# Shaping a nanobody against a DUF4326 domain

An arginine in one of the target's loops, with a proline right beside it, is touched by both CDR1 and CDR3 of the starting nanobody. The target is a DUF4326 domain-containing protein, and the site combines basic side chains with aromatic ones.

Target sequence: MPERIQRKRSKGWRMPEGAIYVGRPSKWGSPFVVGAVADRRYMGLVEQLVIYDRAHSVELYRDWLMNPVTCFMTGFYAMHPKLLDLTELRGHDLVCWCPLDQPCHADVLLELANGDH

Starting nanobody: EVQLAESGGGLVEPGGSLRLSCAASGRTDDIYIMGWGRQAPGKQRELVATISDDGYTAYVDSVKGRFTISRDNAKNTVYLQMNSLKPEDTAVYYCNAENLVDGEFEPDSWGQGTQVTVSS

Structure prediction before any mutation:
């Protein structure tokens, strides 16, 4: 089953064959950085949200991918969800920098790419 | 704190070239991503190009093939070579940097910007 793999800066670490890097600045990278501000657009209203922890960041990422009526703008790395083709990730282990014992946007990608959700 | 100093902006004719530079100083040990954004009058700031410390690059579609981002990690400096410039490229160009600390990205740092004007 596809799994999340933590990328390391240690000497000798190499991307496993067939794995896909999903961190920033790739198109899969989360625009919801802890400590940053996200502009949420809903029903013509724009409000600023401060992203306060990893779980909050992951919740925003899930909402952004799944709910087209809620639109977020964060920094320059955000993409509109309609431009992402999750089938590209199906069956691949996903690599990001997040520790494996912490919430990560790659967990959302694994779920959505490999499930019937 | 990371401080960013841009240079290389100016006035150029359509079809011309410019090379932007941005040097990072201060607490630079954890900089993972460096890049360039731009803001034209009356428009929102937009991504132009980014580069990670291991060489992964990304470009907005409107500049692909014309702009090249590069980076000197030893100098904490990022460059943007802009060729085949168009009037639509007229904007203030901002350098940015993003730290990665213990597997976690931190909010971006931004420079003060350098004006690029493309007109006949």
């Amino acid at each position: 089953m596809p799994e999340r793999i933590q990328r390391k800066r240690s000497k000798g670490w190499r991307m496993p064959e067939g794995a896909i890097y999903v961190g920033r600045p790739s198109k899969w990278g989360s625009p919801f950085v802890v400590g940053a501000v996200a502009d949420r657009r809903y029903m013509g209203l724009v409000e600023q949200l401060v992203i306060y922890d990893r779980a909050h960041s992951v919740e925003l990422y899930r909402d952004w991918l799944m709910n087209p009526v809620t639109c977020f703008m964060t920094g320059f790395y955000a993409m509109h969800p309609k431009l992402l083709d999750l089938t590209e990730l199906r069956g691949h282990d996903l690599v990001c920098w997040c520790p494996l014992d912490q919430p990560c946007h790659a967990d959302v990608l694994l779920e959505l790419a490999n499930g019937d959700h | 704190e990371v401080q960013l100093a841009e240079s290389g902006g100016g006035l150029v004719e359509p079809g011309g070239s410019l090379r932007l530079s941005c040097a990072a100083s201060g607490r630079t040990d954890d900089i993972y991503i460096m890049g360039w954004g731009r803001q034209a009058p009356g428009k929102q700031r937009e991504l132009v190009a980014t580069i990670s410390d291991d060489g992964y690059t990304a470009y907005v579609d409107s500049v692909k093939g014309r702009f090249t981002i590069s980076r000197d990690n030893a100098k904490n400096t990022v460059y943007l070579q802009m060729n085949s410039l168009k009037p639509e490229d007229t904007a203030v160009y901002y350098c940015n940097a993003e730290n990665l600390v213990d597997g976690e990205f931190e909010p971006d740092s931004w420079g003060q910007g350098t004006q690029v004007t493309v007109s006949s």

The structures are computed, and the effect of each change is inferred from a model's assessment of the interface, not measured. Numbering is sequential along each chain, not by an antibody scheme. Residues belong to the binder unless labelled as the target's. Each candidate is built from, and compared with, the incumbent, meaning the best design so far.

## N96→V, D102→K and E104→Y

This candidate is predicted to destabilize the complex severely, leaving no reliable binding mode. In CDR3, N96 has no steady contact and D102 only grazes target R54 and P99, but E104 forms a salt bridge with target R54. Removing that acid and adding a lysine nearby plausibly suits a basic surface poorly.

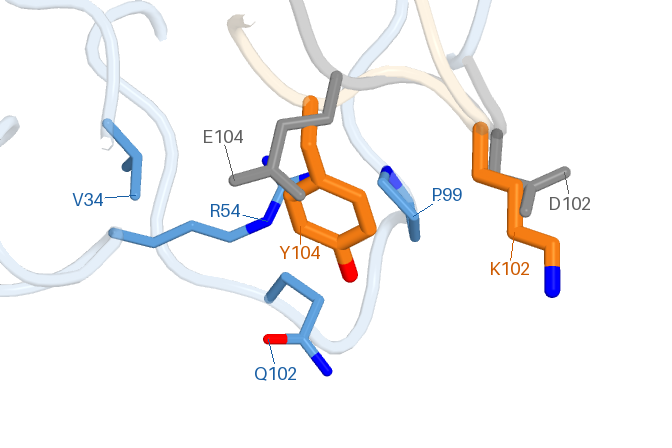
E104→Y and D102→K near target R54 and P99, with old side chains gray, new ones orange and target residues blue. These views use one predicted model apiece and draw its polar contacts as dashes; some don't hold up in repeat predictions, and the text doesn't count them.

## I33→V and Y56→R

The calculation strongly disfavors this pair and cannot place the binder with confidence. I33 in CDR1 lies against target R24 and P25, and Y56 in CDR2 against target P25 and S26. Valine shortens one contact and arginine adds charge to the other, so either could be responsible.

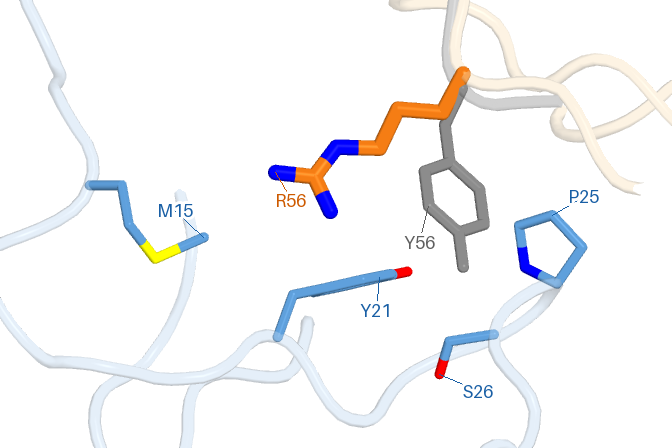
Y56→R beside target Y21, P25 and S26.

## S52→N

This single change is computed to be highly unfavorable, and the pose becomes uncertain. S52 in CDR2 only brushes target P25. There may be little room for a larger side chain, but so faint a contact does not explain the result.

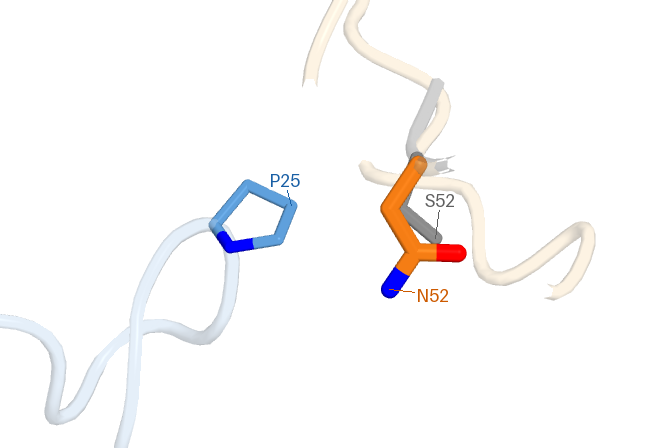
S52→N next to target P25.

## D54→G

Glycine here is predicted to destabilize the complex greatly, with no dependable pose remaining. It deletes the salt bridge from CDR2 to target R7 and may also loosen the loop.

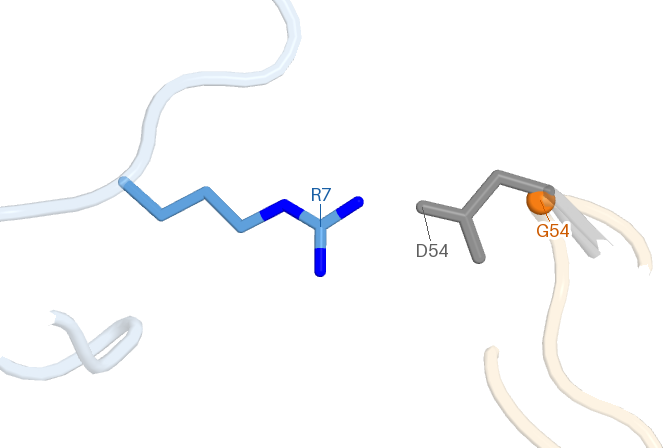
D54→G beside target R7.

## I33→Y and E98→Q

Together these are strongly disfavored, and the model settles on no clear arrangement. I33 rests on target R24 and P25, while E98 in CDR3 forms a salt bridge with that arginine. The candidate adds bulk and removes charge at one spot, so it cannot separate the two effects.

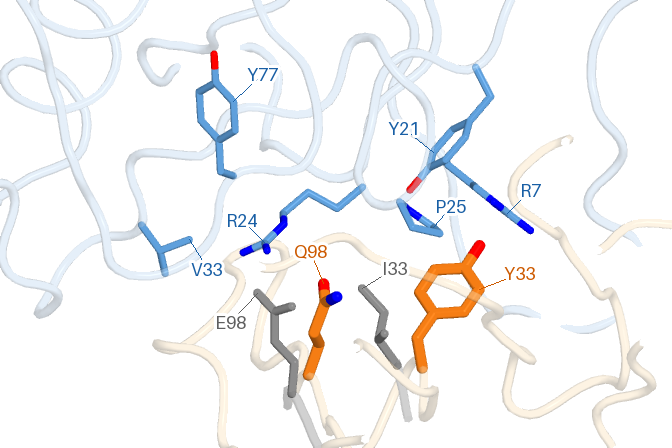
I33→Y and E98→Q around target R24 and P25.

## F105→L

Leucine is computed to be very unfavorable and leaves the binding mode unresolved. F105 in CDR3 nestles against target R24, V33 and W97. Leucine is also hydrophobic, but lacks the flat ring that probably suits the arginine and tryptophan.

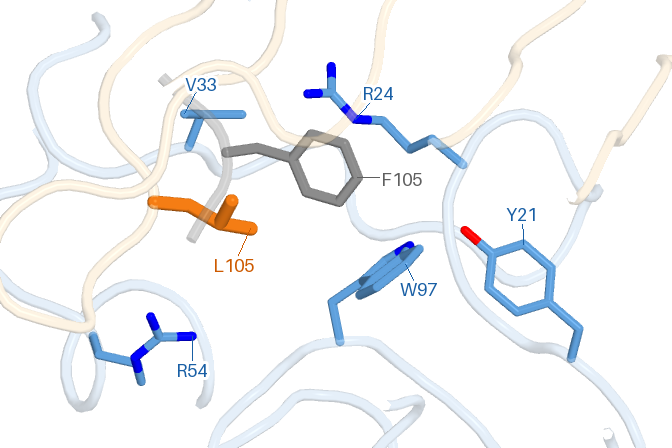
F105→L among target R24, V33 and W97.

## E98→Q

On its own, this change is predicted to stabilize the complex substantially, and it becomes the incumbent. The salt bridge to target R24 turns into a hydrogen bond, and D108 now supplies a salt bridge to that arginine. A58 gains contact with target P25, while F105 loses contact with target W97.

A neutral amide may let the arginine pair with a better-placed acid. The result also points to I33→Y as the likely problem in the earlier pair.

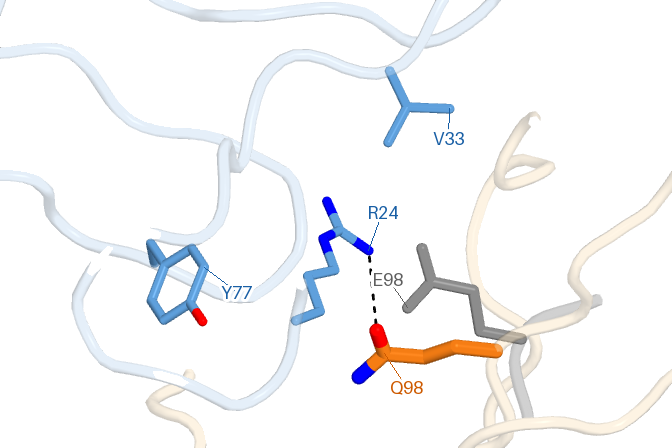
E98→Q with target R24, V33 and Y77.

## I33→D, T50→L and Q98→Y

The calculation heavily disfavors this trio and finds no trustworthy pose. Aspartate puts a charge where I33 covers target R24 and P25, and tyrosine replaces the amide bonded to that arginine. T50 in CDR2 only skims target P25. No one change can be singled out.

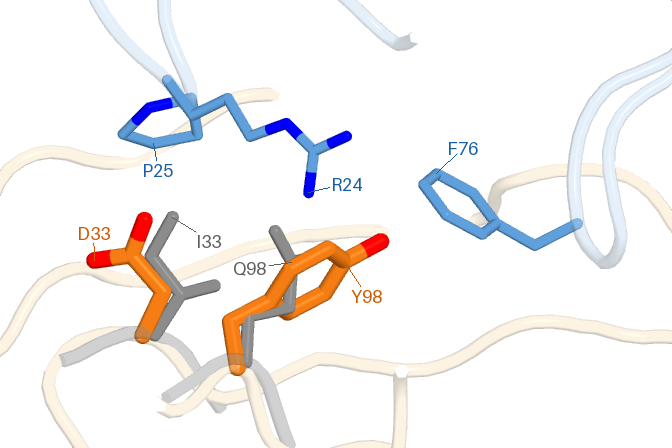
Q98→Y and I33→D near target R24, P25 and F76.

## S52→A and L100→S

A large destabilization is predicted, with the binder's position left in doubt. S52 makes only a faint contact with target P25, whereas L100 in CDR3 leans on target W97. Losing that hydrophobic cover is a plausible cause, though the lost hydroxyl at 52 may also matter.

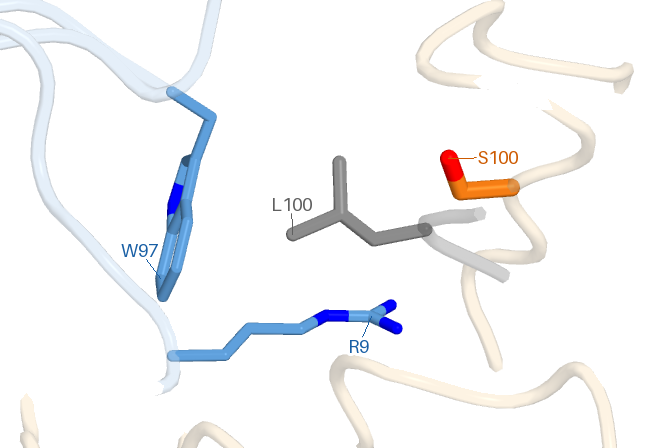
L100→S near target R9 and W97.

## D53→Q, G103→V and F105→W

This combination is computed to be highly unfavorable and yields no convincing complex. D53 in CDR2 forms a salt bridge with target R9, the G103 backbone hydrogen-bonds to target R54, and F105 sits against target R24 and V33. Tryptophan may be too large there, but all these contacts are disturbed at once.

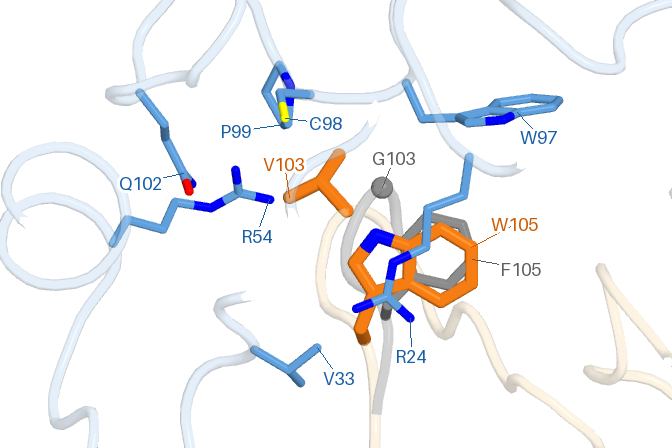
G103→V and F105→W near target R24, V33, R54 and W97.

## L100→W and P107→H

These changes are strongly disfavored, and no reliable pose emerges. L100 contacts target W97, and P107 contacts target V33 and A36. Both replacements are bulkier, and losing proline could also relax the shape of CDR3.

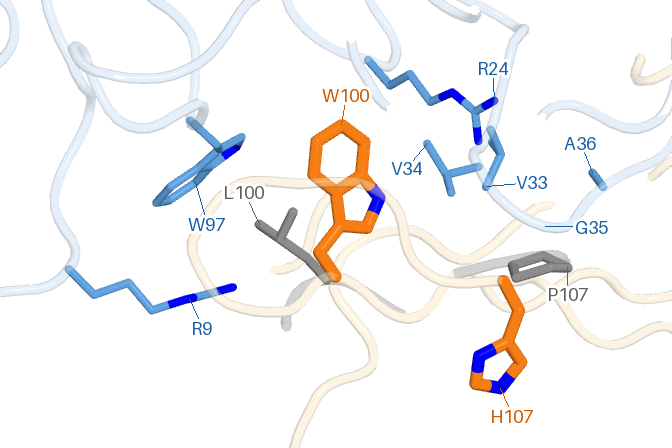
P107→H and L100→W near target V33, A36 and W97.

## L100→Y, E104→R and F105→V

The complex is predicted to be far less stable, and its geometry is uncertain. Arginine puts a positive charge where E104 pairs with target R54, which should be repulsive. Valine also removes the ring against target R24 and V33, and tyrosine alters the contact with target W97.

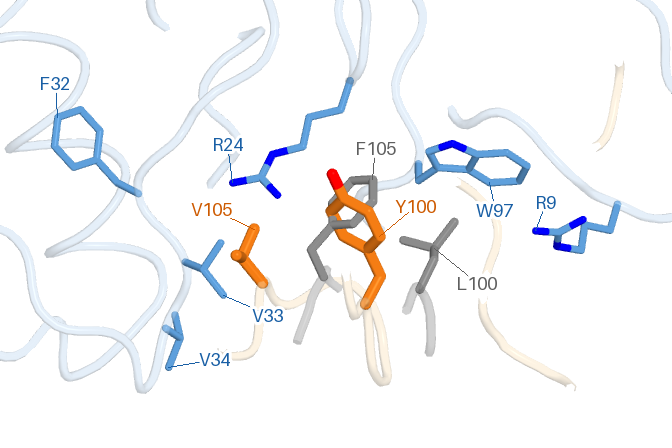
F105→V and L100→Y around target R24, V33 and W97.

## D54→S, L100→N and D108→Y

This candidate is computed to be very unfavorable, with no well-defined binding mode. It removes the acids paired with target R7 and R24, the latter also touching target F76, and makes the contact with target W97 polar. Any of these losses could contribute.

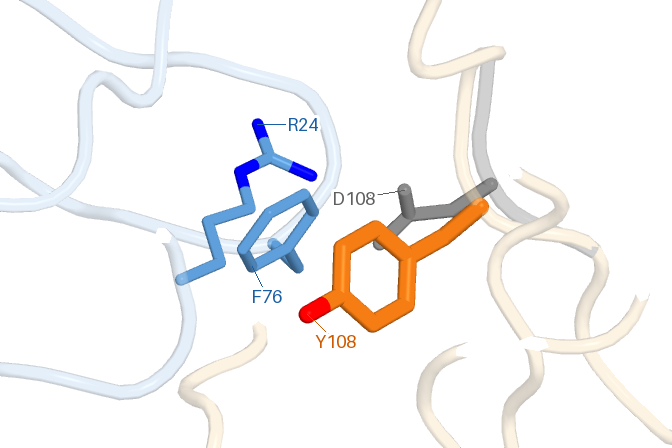
D108→Y beside target R24 and F76.

## D53→S, A58→L and G103→Y

The calculation favors this set, and all three changes carry forward. S53 gives up the salt bridge to target R9. L58 extends the alanine's contact with target P25 to target S26 and K27. Y103 keeps the backbone hydrogen bond to target R54 and lays its ring against target W97 and P99.

Elsewhere, S52 settles onto target P25 and F105 regains target W97, while Y56 loses target S26. The added packing seems to outweigh the lost charge pair, though no single change can take the credit.

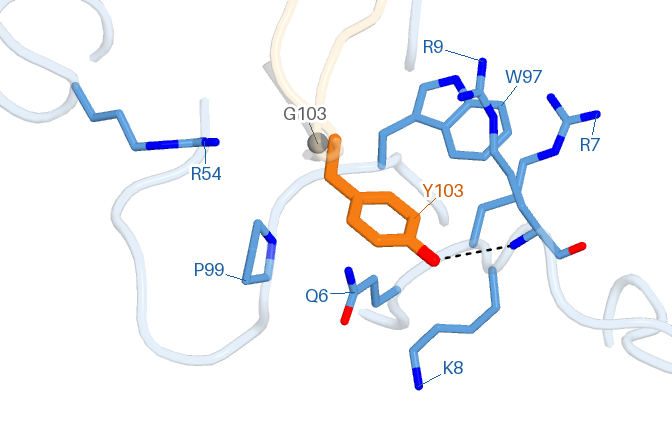
G103→Y among target R9, R54, W97 and P99.

## T50→L and Y56→L

This pair is predicted to stabilize the complex and forms the new incumbent. Where T50 only grazes target P25, L50 presses against both it and target F76. L56 keeps the tyrosine's contact with target P25 and adds target Y21, while L58 loses target S26.

Leucines plausibly suit this patch of proline and aromatic rings. T50→L also appeared in a disfavored trio, a reminder that a group's result need not apply to each member.

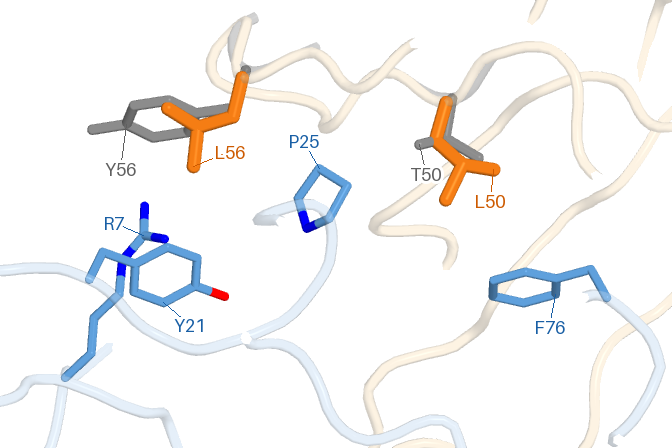
Y56→L and T50→L with target Y21, P25 and F76.

## N96→Q

The computed stability is essentially unchanged, so the incumbent stays. Glutamine loses the asparagine's marginal contact with target F76, and framework W110 loses its contact with that ring too, at no evident cost.

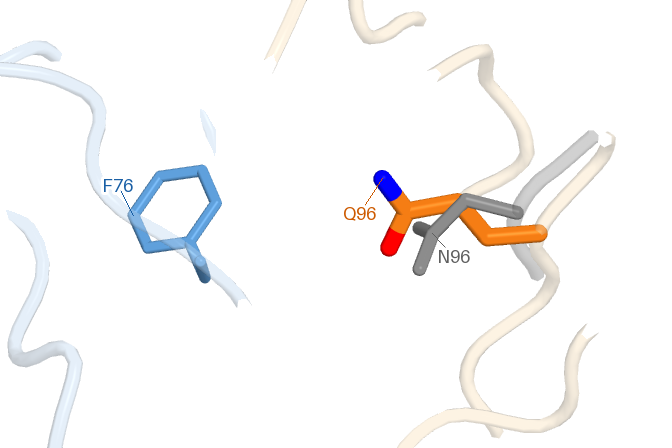
N96→Q near target F76.

## Y32→D and D102→Y

The calculation strongly disfavors these changes and no longer positions the binder reliably. Y32 in CDR1 hydrogen-bonds to target R7 and rests on target W97, whereas D102 only grazes target R54. Losing the tyrosine is the likelier cause, since aspartate cannot replace its ring, but neither change is tested alone.

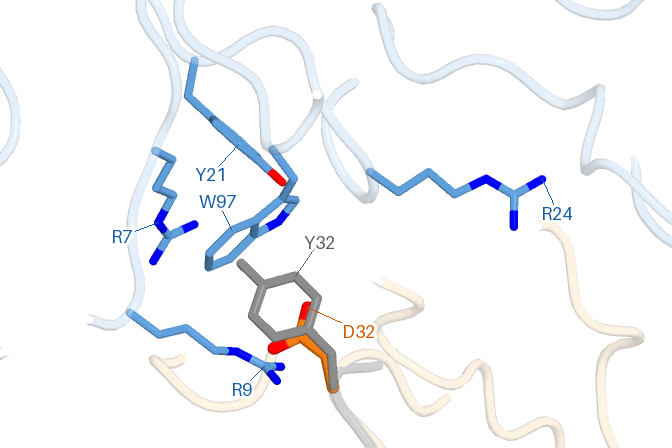
Y32→D near target R7, R9 and W97.

## E106→I

Isoleucine is neither favored nor disfavored, and is not kept. Both side chains make only glancing contact with target V33, so this CDR3 position appears to contribute little.

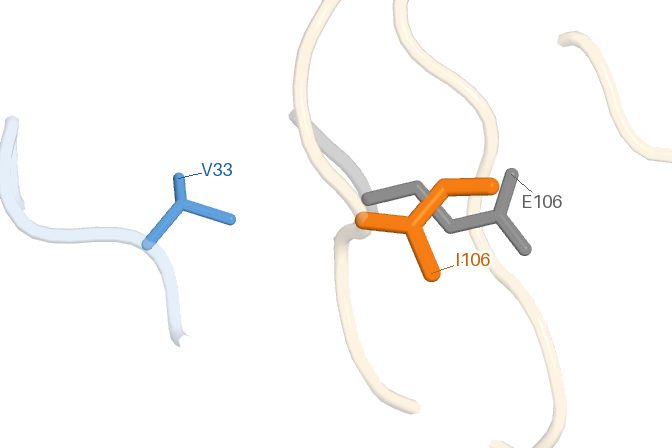
E106→I beside target V33.

## Y103→V

This change is computed to be about neutral, and the incumbent is retained. In the incumbent, Y103 touches target K8, W97 and P99 and hydrogen-bonds to the backbone of target R9. Valine keeps the contacts with target W97 and P99, and the D102 backbone gains a hydrogen bond to target R9, which may compensate. The ring itself seems dispensable.

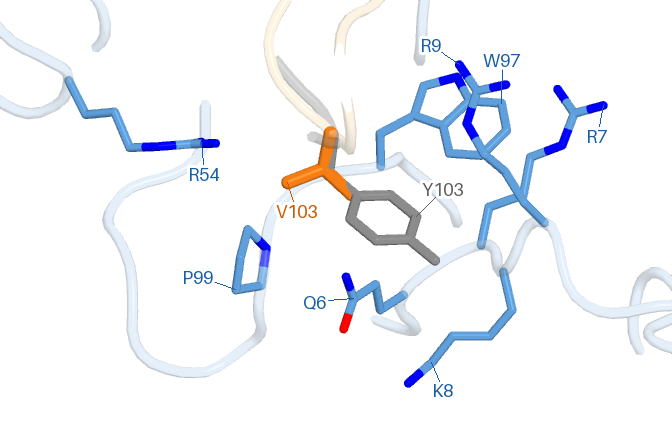
Y103→V near target K8, R9, W97 and P99.

## The resulting design

The best design overall carries T50→L, D53→S, Y56→L, A58→L, E98→Q and G103→Y. It is predicted to form a much more stable complex than the starting nanobody, with a confidently modelled interface.

Final sequence: EVQLAESGGGLVEPGGSLRLSCAASGRTDDIYIMGWGRQAPGKQRELVALISSDGLTLYVDSVKGRFTISRDNAKNTVYLQMNSLKPEDTAVYYCNAQNLVDYEFEPDSWGQGTQVTVSS

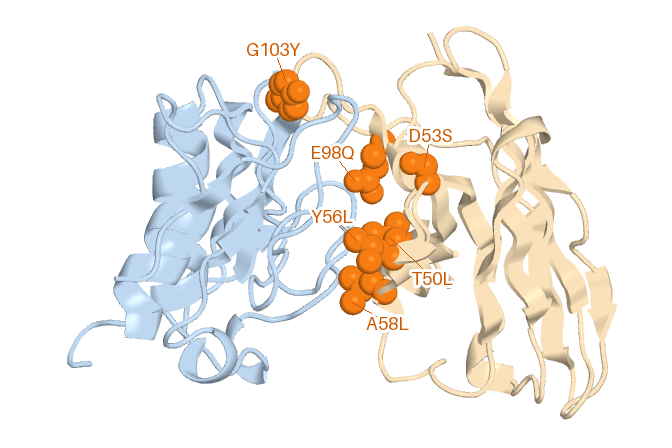
The whole final complex, with the target pale blue, the binder pale orange and side chains that differ from the start as orange spheres.

## What this target wants from a binder

Around target R24, the predictions favor a neutral amide at 98, the clearest single gain, with D108 as the charged partner and phenylalanine at 105. They also favor keeping D54 opposite target R7 and, on evidence from combined changes only, E104 opposite target R54. Not every salt bridge is needed, since the one from D53 disappears in an improved design.

The nonpolar surfaces are best matched by hydrophobic side chains. I33 and leucines at 50, 56 and 58 surround target P25, with a small serine at 52. Y32, L100, F105 and either tyrosine or valine at 103 cover target W97. P107 meets target V33 and A36, while L50 and framework L47 and W110 meet target F76.

The predictions argue against asparagine at 52, glycine at 54 and leucine at 105. Every candidate that adds a positive charge or replaces I33 or L100 is also disfavored, although always with other changes present. Positions 96 and 106 each tolerate the one substitution tested alone, without a predicted gain.